# Substitutions in a minibinder against a bacteriocin-protection protein

The target was a bacterial bacteriocin-protection protein.

Target sequence: MERHESDGYPIIPFASAEAFEDWLEKNHAHEPGLWLKFAKKGRGIPTITFEEALESSSCYGWVDSKMYRYDDDYYILRYQPRKKTSKWSPRNSDLAQRLIDEGRMRPAGQAQVDQAKADGRWSGTKG

Starting binder sequence: MTKLEILKALRDNPEFTDDTLSELRHLVIEILGASDEEIDKQNEISTDAFIFRAIRRLIKALEAQ

Computed backbone of the complex, before any changes:
Amino acid sequence: MERHESDGYPIIPFASAEAFEDWLEKNHAHEPGLWLKFAKKGRGIPTITFEEALESSSCYGWVDSKMYRYDDDYYILRYQPRKKTSKWSPRNSDLAQRLIDEGRMRPAGQAQVDQAKADGRWSGTKG
Amino acid sequence: MTKLEILKALRDNPEFTDDTLSELRHLVIEILGASDEEIDKQNEISTDAFIFRAIRRLIKALEAQ
């Protein structure tokens, strides 16, 4: 398994959001992070898109934290659990609320939303 | 919120948290692209001046299209 030199986290391409969510379900509670590989535009390589990865990671309380070049075909973003002290932006608060309304939010993501609301770190604009 | 509304809100009332930096990364990829050159620009040591410059570039790109 390929690992990034900076932190030893695995570097993984997923063909779909479903594949990434399956990995998160198994690993989100015990892994400190991973680097997702994304295909560059026009390469014809099927990977999860960064929009899909935002939604999938949010279901499990994970967020991106860094972006690096990788090679001619890919770039990578690091995903890891949201920090307990992090302030929620309006965009991410609205996204989380939508995921909750759709029944997609997982327990780990829900727990972070609940804690953010309790701690005054939430910025949701709905109701 | 639209992409342009998000960027203008950050320009006018900046709060560069982990969440808002993630939002900027995503907008750079979507609007400016994920070339190695562009990714390298985003990995420079961040200052408020650099972040504002990125926001202005994104606004200009959206308004030109």

All structures and binding outcomes here were computed, not measured.

## Helix 1 and the two ends of helix 2

In step 1, I6->A in binder helix 1 ranked higher than the starting design. Isoleucine had only grazed target R91, and alanine made no steady target contact, so the contacts did not explain the gain. This variant became the reference.

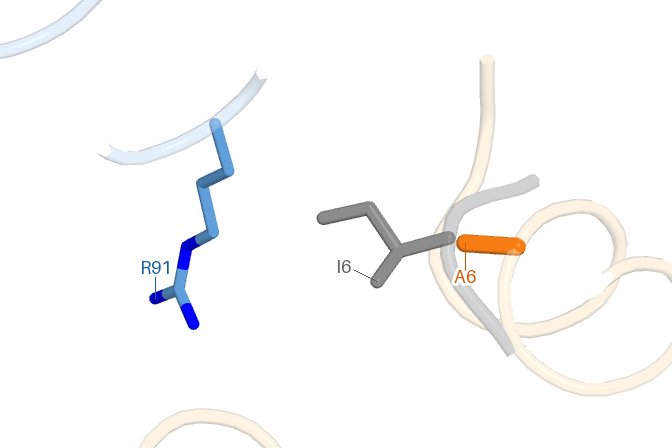
I6->A near target R91, with the old side chain gray, the new one orange and target residues blue. These views use one predicted model apiece and draw its polar contacts as dashes; a bond that most other predictions lack is treated as absent in the text.

With I29->V + E30->Y + D36->Y in step 2, the modelled interface deteriorated sharply. In helix 2, I29 had rested against target F50, M67 and Y75, and E30 had made a backbone hydrogen bond to target K41. In helix 3, D36 had formed salt bridges with target K40 and R69. The variant could not be placed reliably and was dropped. Reduced hydrophobic packing and lost charge pairing were both plausible causes.

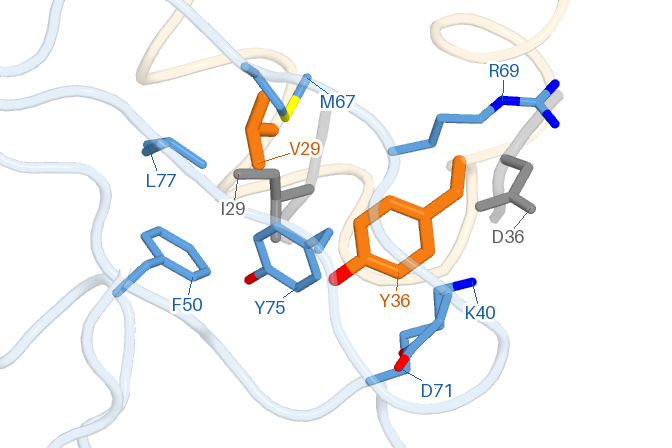
D36->Y and I29->V laid onto the earlier pose, near target K40, F50, M67, R69 and Y75.

Step 3, D19->N early in helix 2, ranked far lower. Aspartate had formed a salt bridge with target R82 and hydrogen bonds with target S89 and N92, whereas the variant gave no trustworthy binding mode. Asparagine is similar in size but neutral, which suggested that the negative charge mattered. D19 stayed.

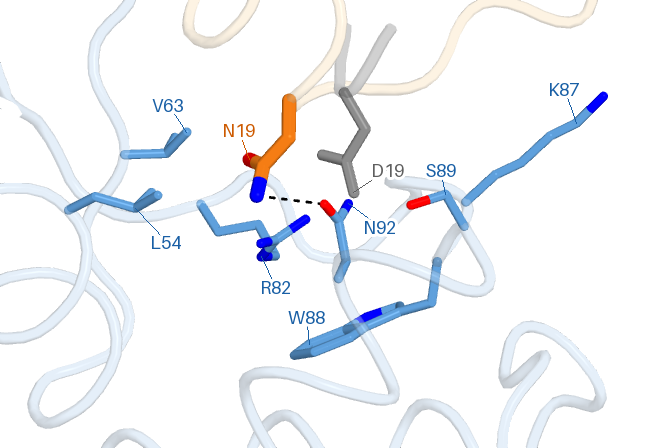
D19->N among target R82, W88, S89 and N92.

## Helix 3 along the target strand

Step 4 made N43->S, and the modelled interaction got weaker. Both side chains lay against target Y68, but only asparagine hydrogen-bonded to the backbone of target M67. Serine was probably too short to reach it, and N43 was retained.

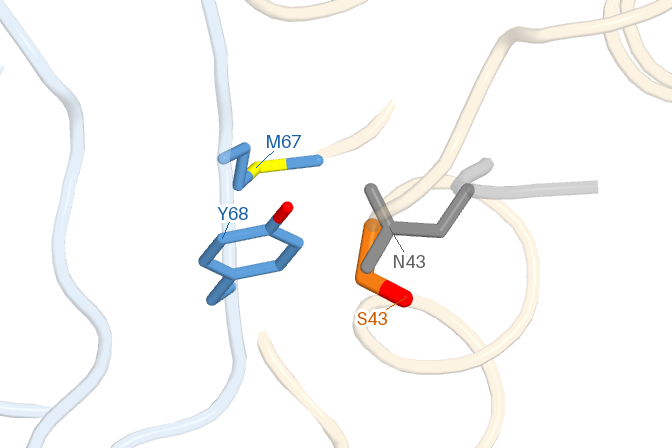
N43->S beside target M67 and Y68.

## Helix 2 and the region around target S89 and R91

In step 5, L10->M + E23->D + I51->V was predicted to bind more tightly. Binder positions 10 and 51, in helices 1 and 4, had no steady target contact before or after. In helix 2, the shorter D23 kept glutamate's hydrogen bond to target S89 and its packing against target R91, adding packing with the former and a salt bridge with the latter. Binder M1 and A6 also settled against target P90 and R91, respectively, although D18 lost its salt bridge to target K83.

A better-placed carboxylate may have helped, but no substitution was tested alone. All three entered the reference.

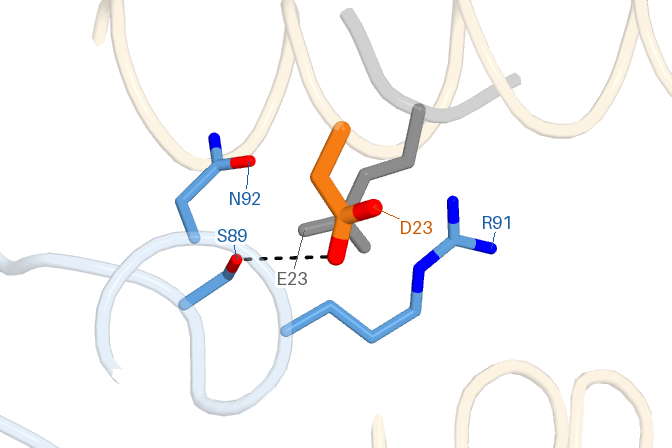
E23->D beside target S89, R91 and N92.

Step 6 combined T17->W + D18->E + T20->Y, where a loop enters helix 2, and ranked far lower. T17 had touched target S86 and K87 and hydrogen-bonded to the latter's backbone, while tryptophan only brushed that lysine. E18 kept aspartate's contacts, and Y20 extended threonine's packing from target S89 to K87 and P90. The binder shifted, and its E15 lost a salt bridge to target K87. The two aromatic side chains may have crowded this target loop. None of the three was kept.

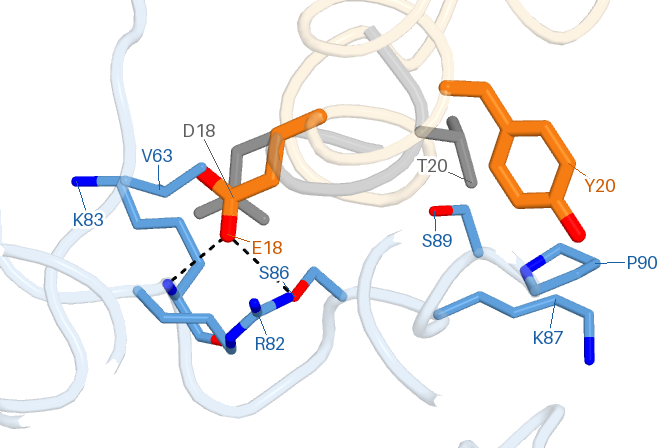
D18->E and T20->Y near target R82, K83, S86, K87, S89 and P90.

After D23->E + H26->S + A34->L in step 7, the ranking was essentially unchanged. E23 still hydrogen-bonded to target S89 but lost the salt bridge to target R91. In mid-helix 2, H26 had packed against target F50 and L54 and hydrogen-bonded to target D64. Serine kept only the F50 contact and added a hydrogen bond to target R91. In the following loop, L34 reached target M67 as well as Y75. Gains and losses may have cancelled, and the reference stood.

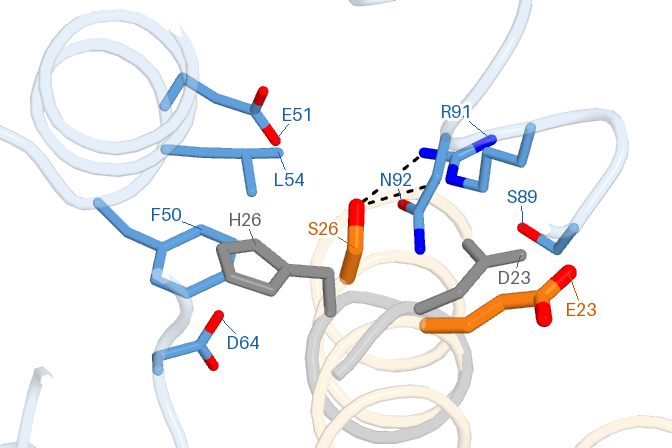
H26->S and D23->E with target F50, L54, D64, S89 and R91.

Step 8, L27->Y in helix 2, was predicted to bind more weakly. Tyrosine leaned on target R91 as leucine had, but binder M1 and A6 lost their contacts with target P90 and R91. Other contacts appeared, including one between binder H26 and target R91, so a poorer fit of the ring was only a tentative explanation. Leucine remained.

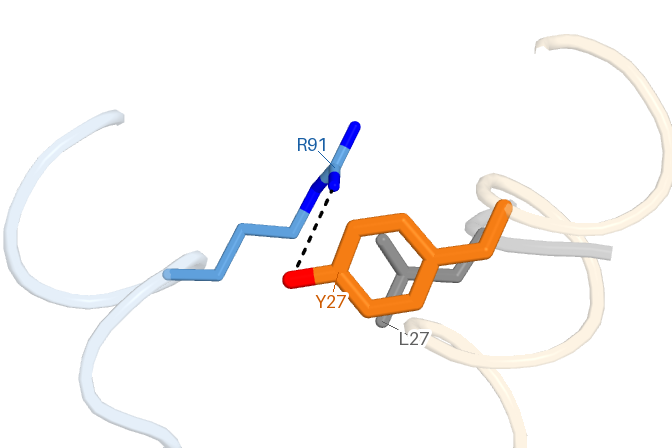
L27->Y against target R91.

Step 9 introduced A6->W + D19->N + R25->W, and the modelled interaction got much weaker. In a shifted pose, W6 lay along target K87 to P90 instead of R91. N19 touched only target V63, giving up aspartate's bonds to target R82, S89 and N92. In helix 2, R25 had paired with target D64 and hydrogen-bonded to the strand backbone, whereas tryptophan packed against target F50, M67 and Y75.

The new aromatic packing apparently could not replace the polar anchors. Because D19->N had been very costly alone, the tryptophans could not be judged separately. The set was discarded.

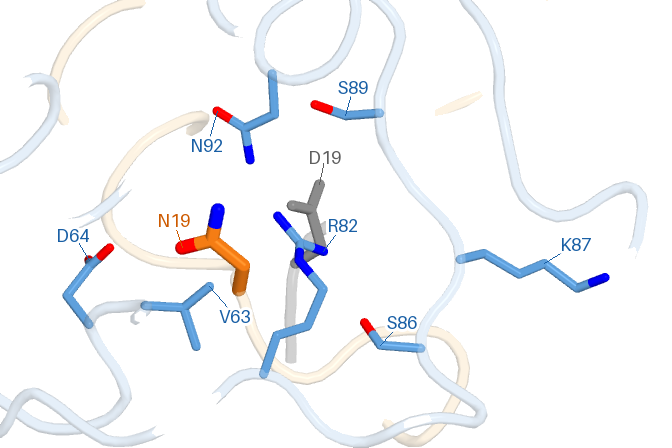
D19->N with target V63, R82, S89 and N92.

## Positions off the interface and the N-terminus

With E44->K + I55->A + K60->R in step 10, the modelled interface improved. Position 44 in helix 3 and positions 55 and 60 in helix 4 had no lasting target contact in either design. Elsewhere, M1 gained contact with target R91, D18 regained its salt bridge to target K83, and D19 packed against target S89, while T17 lost its contacts. The effect was presumably indirect, perhaps through helix packing or overall charge. All three were carried into the reference.

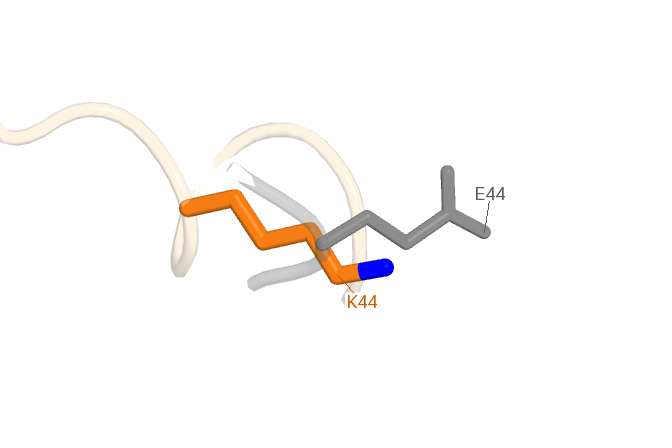
E44->K, with the old binder laid onto the new pose and no target residue close enough to draw.

Step 11, M1->K at the binder's N-terminus, ranked about the same. Methionine had lain against target P90 and R91, and lysine found no steady partner. Meanwhile, binder D40 paired with target R69 and binder N43 touched target Y68. The terminal packing thus seemed dispensable or easily offset, though the reference kept M1.

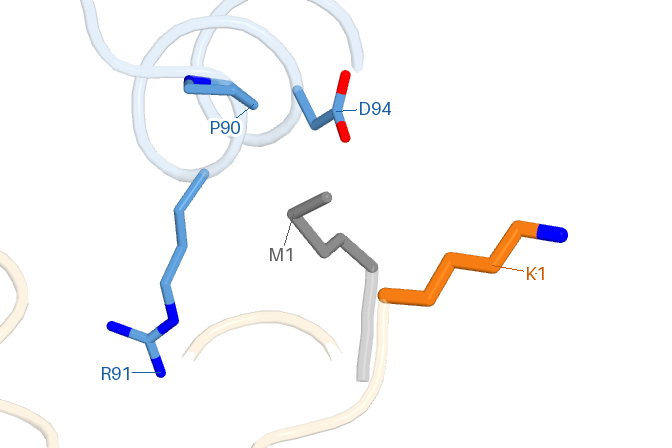
M1->K near target P90, R91 and D94.

## Polar contacts of helices 2 and 3

In step 12, D18->E + S22->G + L27->F, all in helix 2, ranked lower. E18 preserved the salt bridge to target K83, and F27 still met target R91. Glycine lost serine's hydrogen bond to target D64, and binder M1 came away from the target. The missing hydroxyl, glycine's low helix propensity or another ring at position 27 could each have contributed. The reference was unchanged.

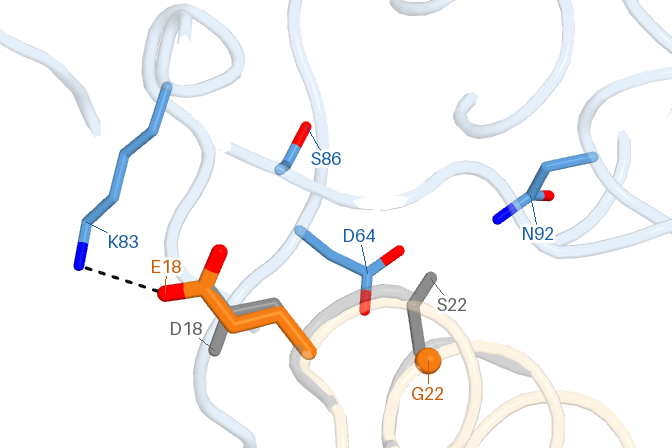
D18->E and S22->G near target D64, K83, S86 and N92.

N43->Q in step 13 left predicted binding about level. Glutamine kept the hydrogen bond to the backbone of target M67 and added contact with target Y68. Together with the serine result, this suggested that either amide could reach the strand and that extra length brought little. N43 stayed in place.

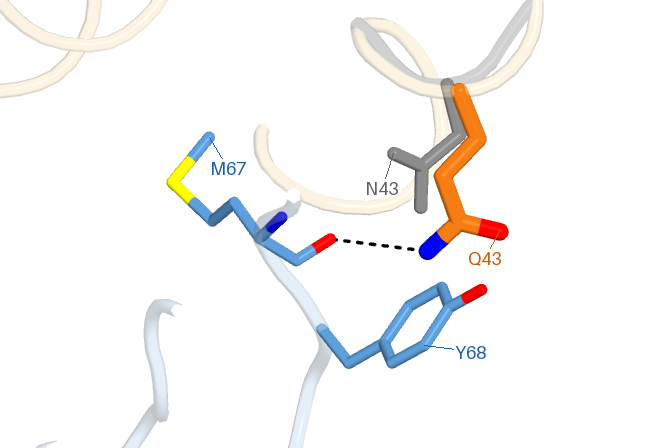
N43->Q beside target M67 and Y68.

## The hydrophobic patch and charged contacts

Step 14, D19->Q + I29->Q + E30->W, was predicted to bind far more weakly. No dependable pose emerged, so only the old contacts could be read. The substitutions removed the charges that had paired D19 with target R82 and E30 with target R91, and put a polar amide where I29 had covered target F50, M67 and Y75. Any relief of repulsion between binder E30 and target E51 was apparently outweighed. The variant was set aside.

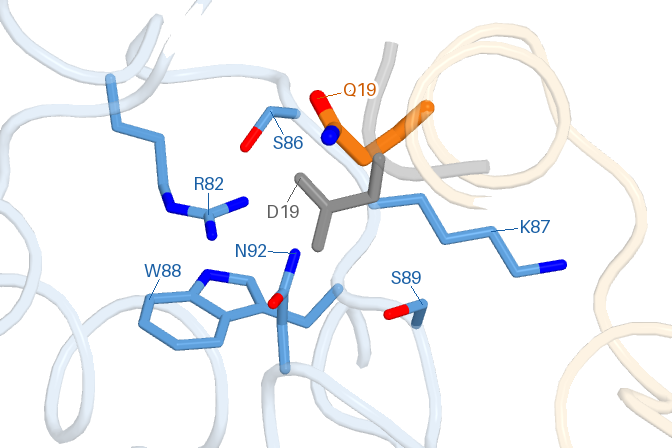
D19->Q laid onto the earlier pose, near target R82, W88, S89 and N92.

Under A6->R + A34->Q + I39->M in step 15, the modelled interface deteriorated greatly. A6 had skimmed target R91, and arginine made no steady contact. Q34 traded alanine's packing against target Y75 for glancing contact with target K40 and K41. In helix 3, I39 had sat against target M67 and Y68, but methionine met target Y75 as the binder shifted. Disturbed hydrophobic packing or a positive charge near target R91 might have been responsible. None was adopted.

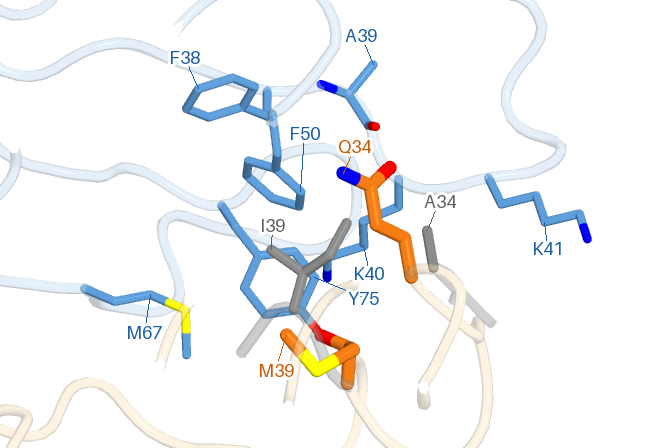
I39->M and A34->Q, with the old binder laid onto the new pose, near target K40, K41, M67 and Y75.

Step 16, I29->V + E30->T + D36->P, ranked far lower. The variant had no reliable placement and was not kept. As in step 2, it shortened the side chain facing target F50, M67 and Y75 and removed two acids, which here had paired with target R91 (E30) and target K40 and R69 (D36). The similar outcome with different replacements pointed to the shared losses, without separating them.

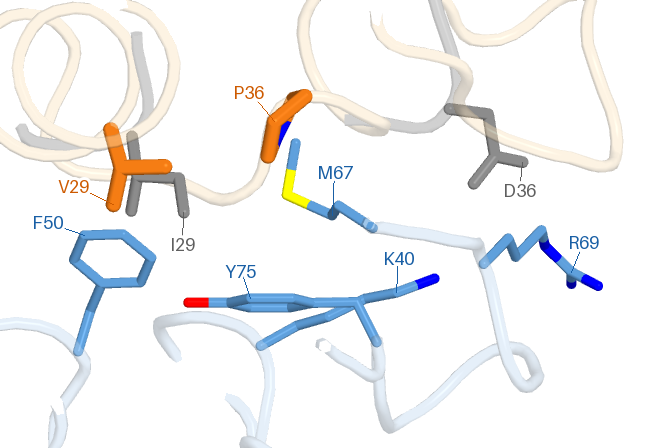
I29->V and D36->P near target K40, F50, M67, R69 and Y75.

## The whole interface

The best design came from step 10 and carried I6->A + L10->M + E23->D + E44->K + I51->V + I55->A + K60->R. It ranked far higher than the start, and its interface was predicted with confidence.

Final binder sequence: MTKLEALKAMRDNPEFTDDTLSDLRHLVIEILGASDEEIDKQNKISTDAFVFRAARRLIRALEAQ

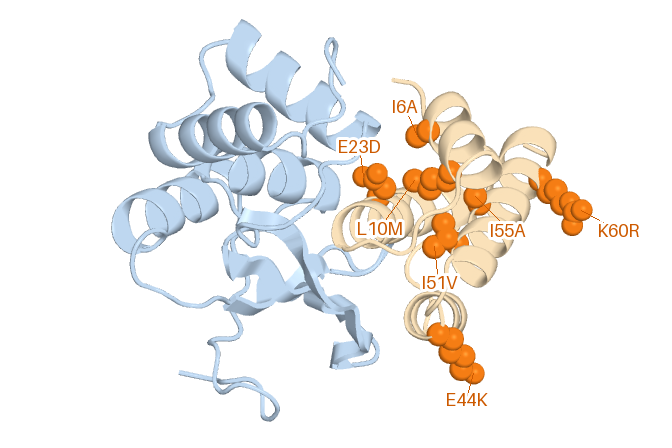
The final complex, with the target pale blue, the binder pale orange and side chains that differ from the start as orange spheres.

The predictions favored a binder that engaged this target through helices 2 and 3. Single substitutions supported aspartate at binder position 19, facing target R82, S89 and N92; an amide at 43, reaching the backbone of target M67; leucine over tyrosine at 27; and alanine over isoleucine at 6.

Contacts and combined substitutions suggested, less firmly, keeping hydrophobic I29 and I39 over target F50, M67, Y68 and Y75, with S22 and R25 bonding to target D64. They also pointed to acids at binder positions 18, 23, 30 and 36, facing the target's lysines and arginines. The predictions disfavored neutralizing D19 or shortening N43 to serine, as well as combinations that put bulky aromatics at 17 and 20 or replaced I29 while removing acids.